The target is elongation factor 1-delta.

Target sequence: MDIPFQNHECEYGGGEAERIKEQRLQEYAAKKAKKPALIAKSSILLDVKPWDDETDMAKLEECVRSVKVDGLLWGASKLVPVGYGIKKLQINCVVEDDKVGTDLLEEEITKFEDYVQSVDVAAFNKI

Starting minibinder sequence: SEIERLYRELARLARRYPHKKRVTRIFRKARKMYRKYRRRERGGHHDPPFRHYVHEFLRTALRRVKRIIAQ

Predicted complex (target, then binder):
């Protein structure tokens, strides 16, 4: 019968200041390696307004979601009445701050000229 | 009124640039909204929130038309 054993008597001698410095560097490096690369992201809520009450809002949403940009992820949406028979599309997205700005989103979305009258940022939160 | 002034300026630009499809398309949509506004006002339905919406709608439309023309 084999007996597993462990010998635990190891003592480090010498250069305590150097060991502490090296340990702090190793701790810092391990801390950075444990965290995934920090990618600054933001949650953006957009109000996308149609031209009138006859605008096909399902097609409008389809157009908005068709915008594909590296660092952009579309989220939940809803139709919000603004009165007068008109509804706006309120849609959330998450963007990587260094890749996608609100100006780009507004520009790309307003290209759907048959559906989109205007785009406004309703909320902007770093996450 | 300011709404009528904005609409008339948009109409003048659309007439001056009839070859720019984006301009004429924007104008036709604005005309439809303006007619709805006028019908409500003539019917005695004074609705300050709707008047404000139409005002901003026309300001935005005019700004976009001017940007297109400047390209």
């Amino acid at each position: 019968m084999d007996i597993p054993f462990q010998n635990h008597e190891c003592e480090y001698g010498g250069g305590e200041a150097e060991r502490i410095k090296e340990q702090r560097l190793q701790e810092y490096a391990a801390k950075k390696a444990k965290k995934p690369a920090l990618i600054a992201k933001s949650s953006i809520l957009l109000d996308v307004k149609p031209w009138d009450d006859e605008t096909d809002m399902a097609k409008l949403e389809e157009c908005v979601r068709s915008v594909k940009v590296d660092g952009l992820l579309w989220g939940a949406s809803k139709l919000v009445p603004v009165g007068y028979g008109i509804k706006k599309l309120q849609i959330n997205c998450v963007v990587e701050d260094d890749k996608v700005g609100t100006d780009l989103l507004e520009e790309e979305i307003t290209k759907f000229e048959d559906y989109v009258q205007s785009v406004d940022v309703a909320a902007f939160n770093k996450i | 009124s300011e709404i009528e002034r904005l609409y008339r300026e948009l109409a003048r630009l659309a007439r001056r640039y009839p070859h720019k499809k984006r301009v004429t398309r924007i104008f036709r949509k604005a005309r439809k909204m303006y007619r709805k506004y006028r019908r409500r006002e003539r019917g005695g339905h004074h609705d300050p929130p709707f008047r404000h919406y139409v005002h901003e709608f026309l300001r935005t439309a005019l700004r976009r038309v001017k940007r297109i023309i400047a390209q």

All structures and binding changes here are computed predictions, with nothing measured at the bench.

## F57E

Is the F57E mutant predicted to bind the target more strongly? No, it is predicted to bind more weakly. In the starting design, our first baseline, Phe57 on binder helix 3 rests against the target's Trp51 and Gln117 and makes a backbone hydrogen bond to Gln117. With glutamate there, no reliable bound arrangement emerges. A charged carboxylate is probably a poor substitute for a nonpolar ring beside tryptophan. The swap is dropped.

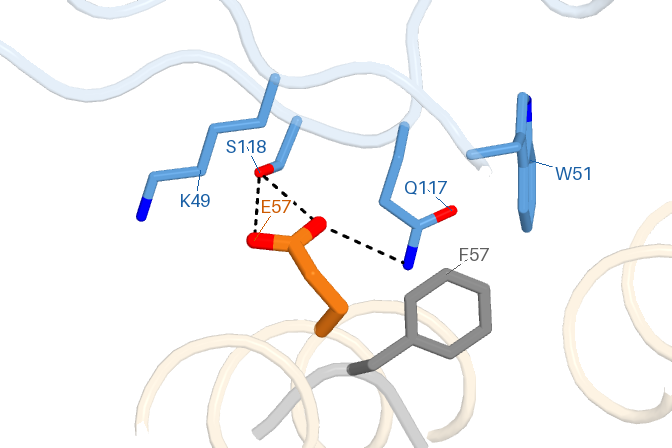
F57E near target Lys49, Trp51, Gln117 and Ser118, with the old side chain gray, the new one orange and target residues blue. In every panel, a dashed line is a polar contact in that particular model; the text goes by what most predictions agree on, which may be fewer bonds.

## P49A

With P49A, is binding tightened or loosened? Tightened, according to the prediction. Pro49, on binder helix 3, makes a backbone hydrogen bond to target Tyr84, whereas alanine has no lasting contact with the target. Binder Arg25 also loses its salt bridge to target Glu113. These losses do not explain the gain, but the mutant becomes the baseline.

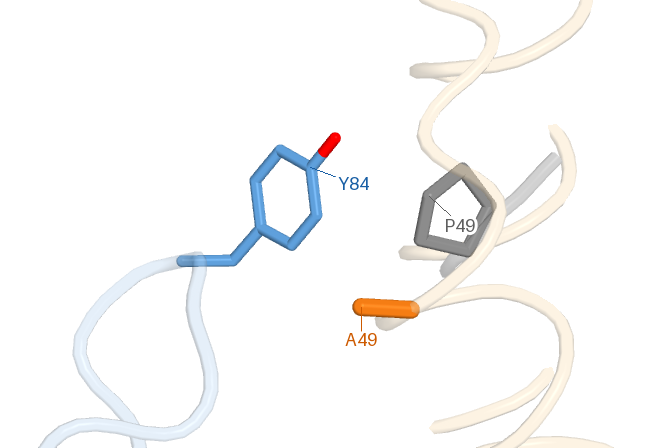
P49A shown with target Tyr84.

## Y53F and F57L

How do Y53F and F57L together affect the favourability of binding? In the model, it goes up. On binder helix 3, Phe53 keeps the tyrosine's contact with target Ile86 and adds target Lys49. Leu57 still lies against target Trp51 and Gln117, though without the backbone hydrogen bond.

Helix 2 adjusts too: binder Lys29 reaches target Asp114 and binder Met33 meets target Asp52, while binder Ile26 and Lys36 lose contacts with target Trp51 and Tyr84, respectively. Trimmer nonpolar side chains may let the helices settle better, although neither swap can be credited alone. Both are carried forward.

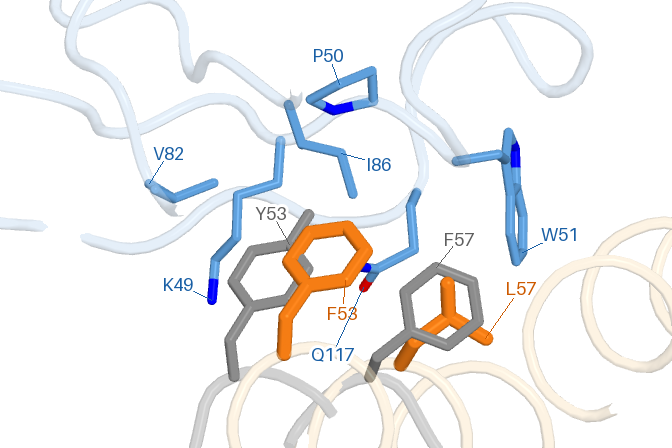
Y53F and F57L among target Lys49, Trp51, Ile86 and Gln117.

## T60V and R64M

With T60V and R64M, does the binder become less sticky toward the target? No, it is predicted to become stickier. On binder helix 3, Val60 keeps threonine's packing against target Gln117 but lacks the hydroxyl to hydrogen-bond with it. Binder Arg64 hydrogen-bonds to the backbone of target Val116 and Gln117, whereas Met64 leans on target Trp51 and Glu113. Extra nonpolar cover for the tryptophan may outweigh the lost hydrogen bonds, but the result belongs to the pair. Both swaps join the baseline.

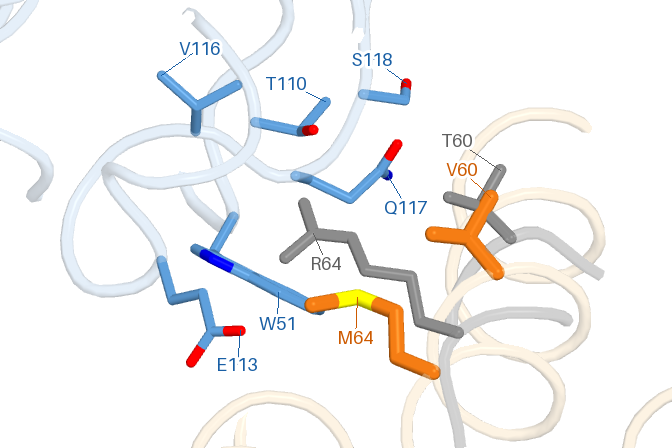
T60V and R64M with target Trp51, Glu113, Val116 and Gln117.

## K29L, V60N and K66R

Does combining K29L, V60N and K66R reduce binding? No, it increases predicted binding. On binder helix 2, Leu29 keeps lysine's contact with target Trp51 and gives up those with target Asp114. On helix 3, Asn60 hydrogen-bonds to target Gln117 where valine only packed, and position 66 has no stable target contact before or after.

Binder Met64 trades target Glu113 for Gln117, and binder Phe53 loses contact with target Trp51. Leucine plausibly suits the tryptophan ring, and one amide pairs well with another, though their shares cannot be separated. All three swaps are kept.

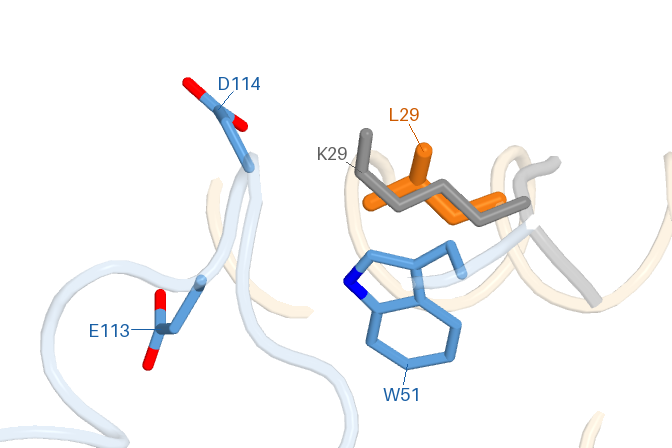
K29L beside target Trp51, Glu113 and Asp114.

## A61M

Would A61M hurt the binder's grip? Yes, it is expected to weaken it greatly. Ala61, on binder helix 3, sets its methyl group directly against target Trp51, and with methionine the binder cannot be placed with confidence. There is probably no room for a longer side chain, so a small residue need not mark a gap to fill. Alanine stays.

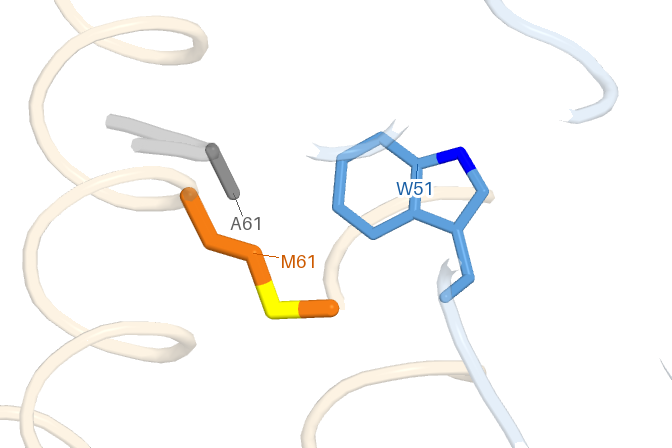
A61M next to target Trp51.

## A30Y and E56D

Is the mutant with A30Y and E56D predicted to bind more strongly? No, its predicted binding is far weaker. In the baseline, Ala30 on helix 2 only grazes target Trp51, as Glu56 on helix 3 does target Gln117. The mutant yields no trustworthy complex. Tyrosine may crowd the tryptophan, and aspartate favors helices less than glutamate does, so either could contribute. Neither is kept.

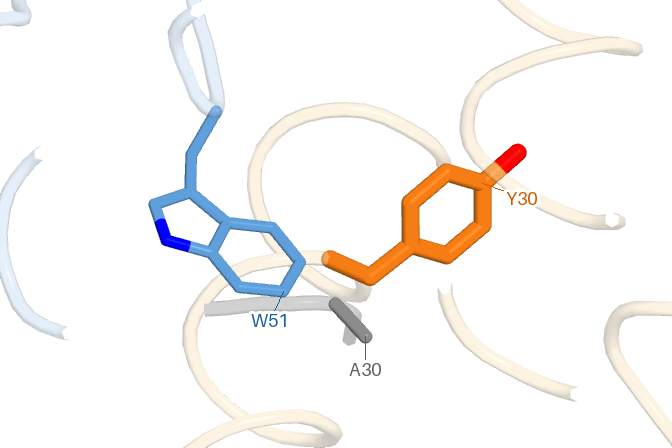
A30Y beside target Trp51.

## L57Y

Does L57Y tighten binding or loosen it? It loosens it greatly, by the look of the model. Binder Tyr57 keeps leucine's packing with target Trp51 and Gln117 and adds hydrogen bonds to both. However, the binder shifts. It gains contacts with target Tyr84 and Ser118, but its Lys32 loses salt bridges to target Asp52 and Glu54, and its Met33 leaves Asp52. The gains seem to come at the expense of helix 2, and the baseline stands.

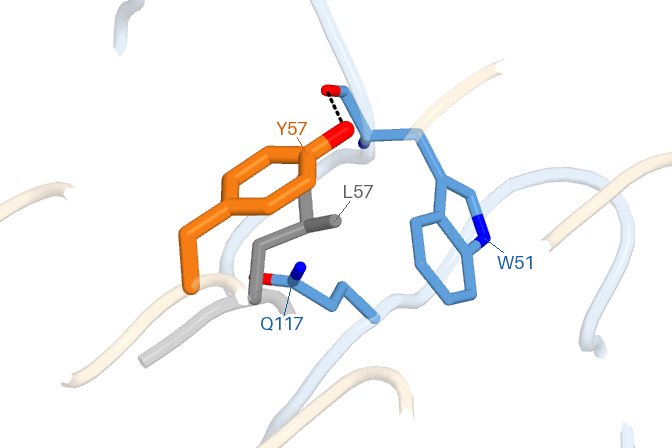
L57Y with target Trp51 and Gln117.

## A30L

What does A30L do to the favourability of binding? The computed favourability falls sharply. Like alanine, leucine at this helix 2 position only brushes target Trp51. Elsewhere, binder Met33 gains target Ile86 and binder Met64 loses target Gln117. Added bulk may disturb neighbouring side chains, but these modest changes do not fully explain so large a drop. The swap is discarded.

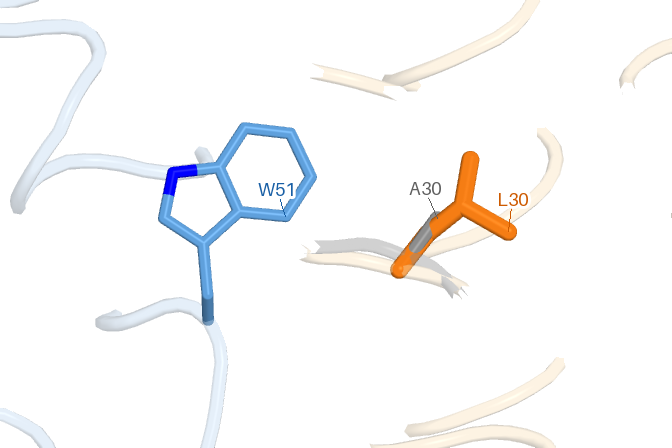
A30L near target Trp51, with the old binder laid onto the new pose.

## M64V

With M64V, does the binder become less sticky? Yes, much less sticky in the prediction. From binder helix 3, Met64 reaches both Trp51 and Gln117 of the target, while valine manages only a glancing touch on target Glu113. Both side chains are nonpolar, so the likely trouble is valine's short, branched shape, which also suits a helix less well. Methionine stays.

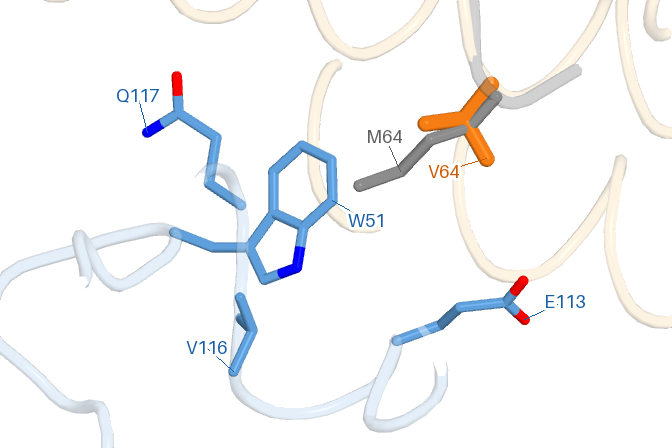
M64V with target Trp51, Glu113, Val116 and Gln117.

## L62I

Does L62I reduce binding? No, predicted binding holds about level. Neither leucine nor isoleucine at this helix 3 position makes a persistent target contact, which probably explains the tolerance. Binder Met64 exchanges target Gln117 for Glu113 at no evident net cost. With nothing gained, the baseline keeps leucine.

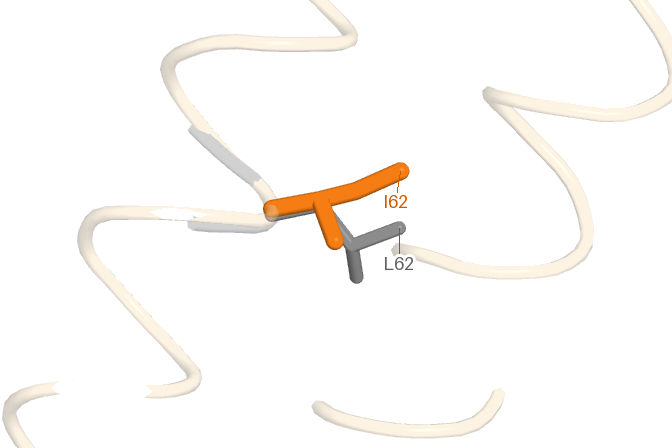
L62I, with no target residue close enough to be drawn.

## R40V and N60D

Would R40V and N60D together hurt the grip? Yes, the modelled grip is far weaker. On binder helix 2, Val40 settles against target Tyr84, which arginine hardly reaches, and on helix 3 Asp60 retains the hydrogen bond to target Gln117. Binder Asp47 and Phe53 even add contacts with target Tyr84 and Val82, respectively.

The contacts therefore do not account for the loss. Charge might, since both swaps make the binder more negative against a site rich in acidic residues. Both are dropped.

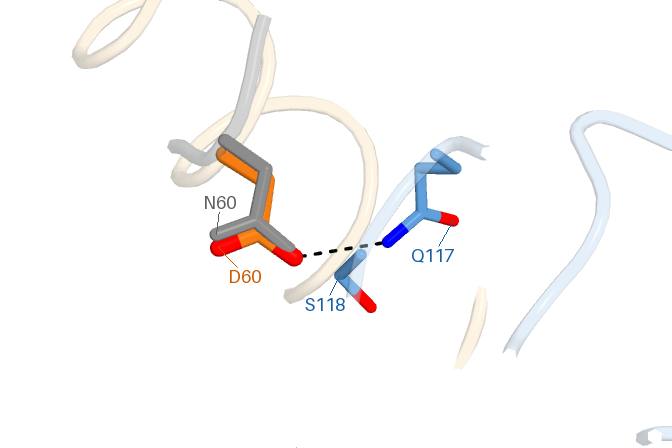
N60D beside target Gln117 and Ser118.

## M64N

Is the M64N mutant predicted to bind more strongly? No, it is predicted to bind more weakly. Binder Asn64 only skims target Thr110 and Gln117, and methionine's packing against target Trp51 disappears. A new contact between binder Asn60 and target Ser118 apparently does not compensate. Polar asparagine costs less than valine does here, which suggests that reach and shape matter beyond simple hydrophobicity. The baseline is unchanged.

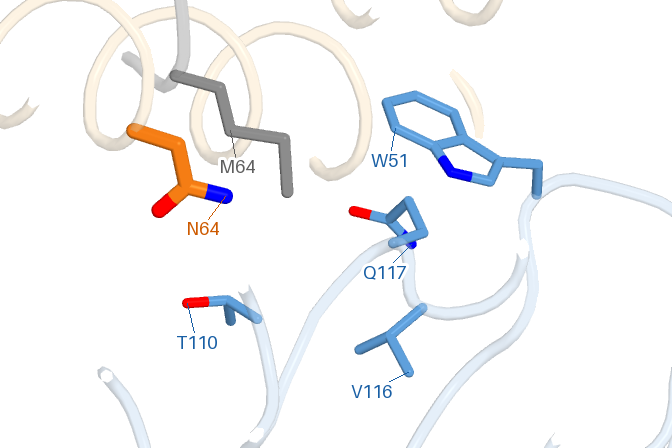
M64N among target Trp51, Thr110, Val116 and Gln117.

## M33H

With M33H, is binding tightened or loosened? Loosened considerably, the prediction says. Met33, on binder helix 2, lies against target Trp51 and Asp52. Histidine keeps the Asp52 contact but replaces the tryptophan packing with a hydrogen bond to its backbone. Binder Lys36 loses its salt bridge to target Asp53, while binder Phe50 gains a backbone hydrogen bond to target Tyr84. A rigid, polar ring probably covers the tryptophan less well than flexible methionine, which is retained.

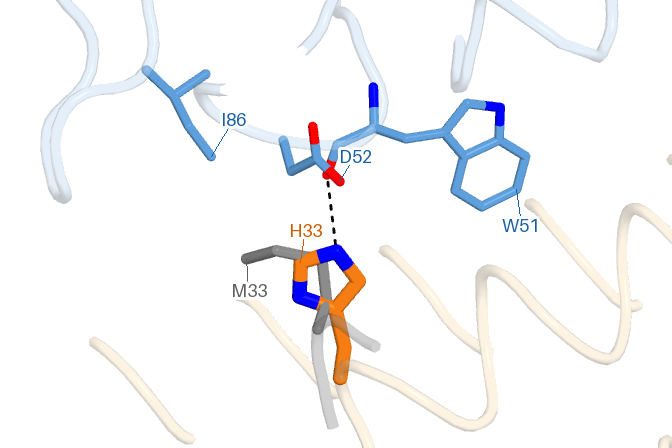
M33H with target Trp51, Asp52 and Ile86.

## R25Y, I26S and F50L

How is the favourability of binding affected by R25Y, I26S and F50L? It is predicted to drop steeply. On the baseline's helix 2, Arg25 forms a salt bridge with target Asp114 and Ile26 touches target Trp51, while Phe50 on helix 3 meets target Tyr84. The mutant has no dependable placement on the target. It gives up a positive charge, a nonpolar side chain and an aromatic ring at once, so the blame cannot be divided. None of the swaps is kept.

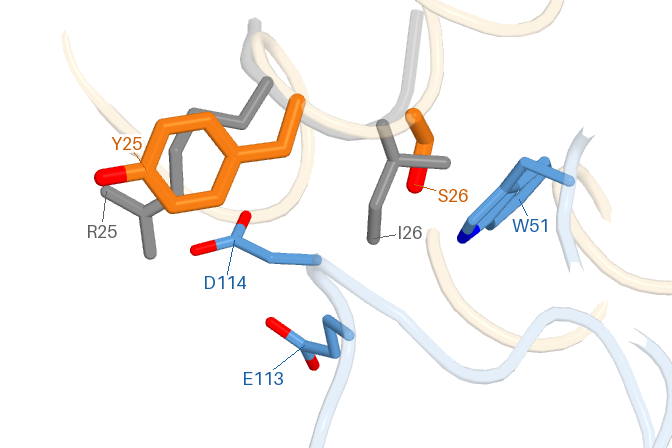
R25Y and I26S near target Trp51, Glu113 and Asp114, with the mutant laid onto the earlier design's pose.

## M33E, F53G and L57P

With M33E, F53G and L57P, does the binder lose stickiness? Yes, it is predicted to lose a great deal. In the baseline, Met33 and Leu57 flank target Trp51 and Phe53 covers target Ile86. No convincing complex is found for the mutant. Glutamate would bring negative charge near target Asp52, glycine removes a packing surface, and proline tends to break a helix. Any of these could be responsible, and all are set aside.

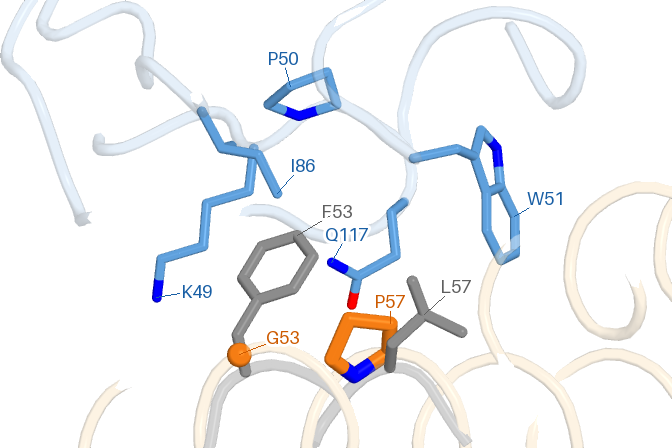
F53G and L57P near target Lys49, Trp51, Ile86 and Gln117, with the mutant laid onto the earlier design's pose.

## L57W

Does L57W reduce binding? Yes, modelled binding falls. Like tyrosine, binder Trp57 keeps leucine's packing with target Trp51 and Gln117 and adds hydrogen bonds to both. Its neighbours pay, however: binder Met33 leaves target Asp52, binder Ala61 leaves target Trp51, and binder Asn60 loses its hydrogen bond to target Gln117 while gaining contact with Ser118. The ring probably disrupts the surrounding fit, although size cannot be everything, since the smaller tyrosine fares worse. Leucine stays.

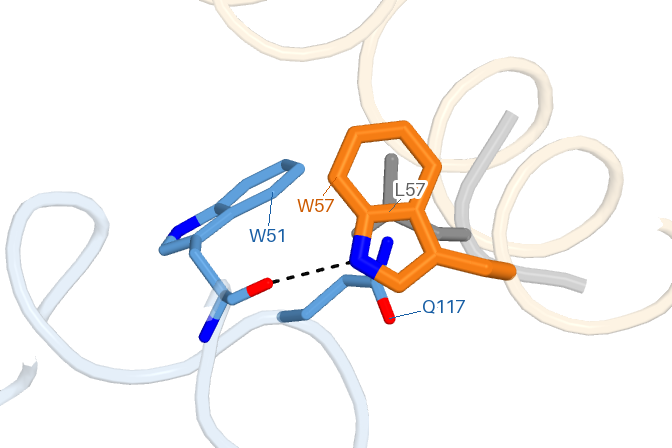
L57W against target Trp51 and Gln117.

## F53W and L57H

Would F53W with L57H hurt the grip? Yes, the pair is expected to weaken it severely. Binder Trp53 extends beyond target Ile86 to Val82 and Tyr84. Binder His57 keeps leucine's packing and adds hydrogen bonds to target Trp51 and Gln117, while binder Met64 loses Gln117. The contacts alone do not explain the fall. Burying polar histidine may be costly, or the larger ring at 53 may fit awkwardly. Neither swap is adopted.

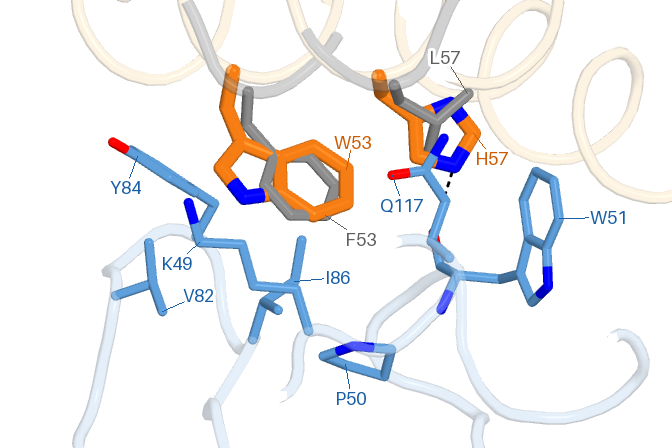
F53W and L57H among target Trp51, Val82, Tyr84, Ile86 and Gln117.

## A30K and F50V

Is the mutant with A30K and F50V predicted to bind more strongly? No, it is computed to bind far more weakly. Where alanine scarcely meets the target, binder Lys30 packs and hydrogen-bonds with target Trp51 and Gln117. Binder Val50 keeps phenylalanine's contact with target Tyr84. The binder moves, however: its Leu57 and Ala61 come off target Trp51, and its Met33 off target Asp52. Lysine may be displacing them, though valine's part cannot be excluded. Both swaps are dropped.

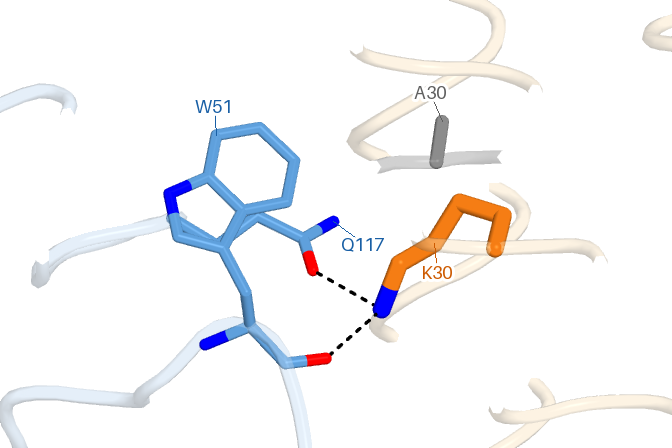
A30K with target Trp51 and Gln117.

## What the target wants

The best design is the baseline reached with K29L, V60N and K66R, and its predicted binding is far better than that of the starting design. Relative to the start, it carries K29L, P49A, Y53F, F57L, T60N, R64M and K66R.

Final sequence: SEIERLYRELARLARRYPHKKRVTRIFRLARKMYRKYRRRERGGHHDPAFRHFVHELLRNALRMVRRIIAQ

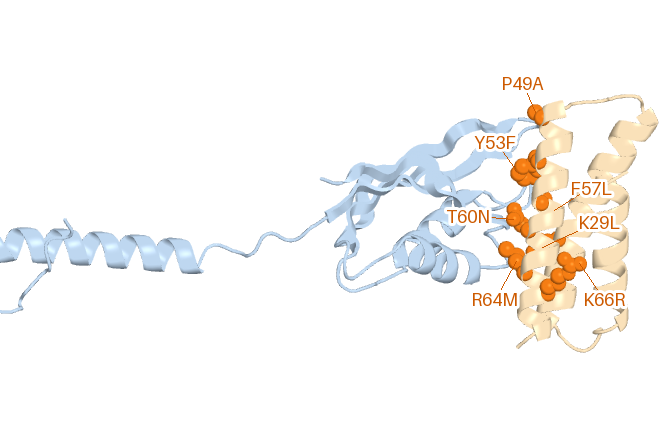
The final complex, with the target pale blue, the binder pale orange and side chains that differ from the start as orange spheres.

Above all, the predictions favor a snug nonpolar surround for target Trp51, built in this confidently modelled interface from binder Ile26, Leu29, Met33, Leu57, Ala61 and Met64. Among the residues tried, they favor long, flexible methionine at 33 and 64, leucine at 57, and small alanine at 61 and nearby 30. Alanine is also preferred to proline at binder position 49, for reasons the contacts do not reveal.

Around that centre, the favored design sets binder Phe50 and Phe53 against target Tyr84 and Ile86, and offers the neutral amide of binder Asn60 to target Gln117. Positive side chains on helix 2 answer the target's acidic loops: binder Arg22 pairs with target Glu113, and likewise Arg25 with Asp114, Lys32 with Asp52 and Glu54, and Lys36 with Asp53.

The predictions discourage bulk at binder positions 30 and 61, short side chains at 64, and charged residues or hydrogen-bonding rings at 33 and 57. They probably disfavor added negative charge at the interface as well. Here, a new hydrogen bond is not expected to repay the loss of close packing around target Trp51.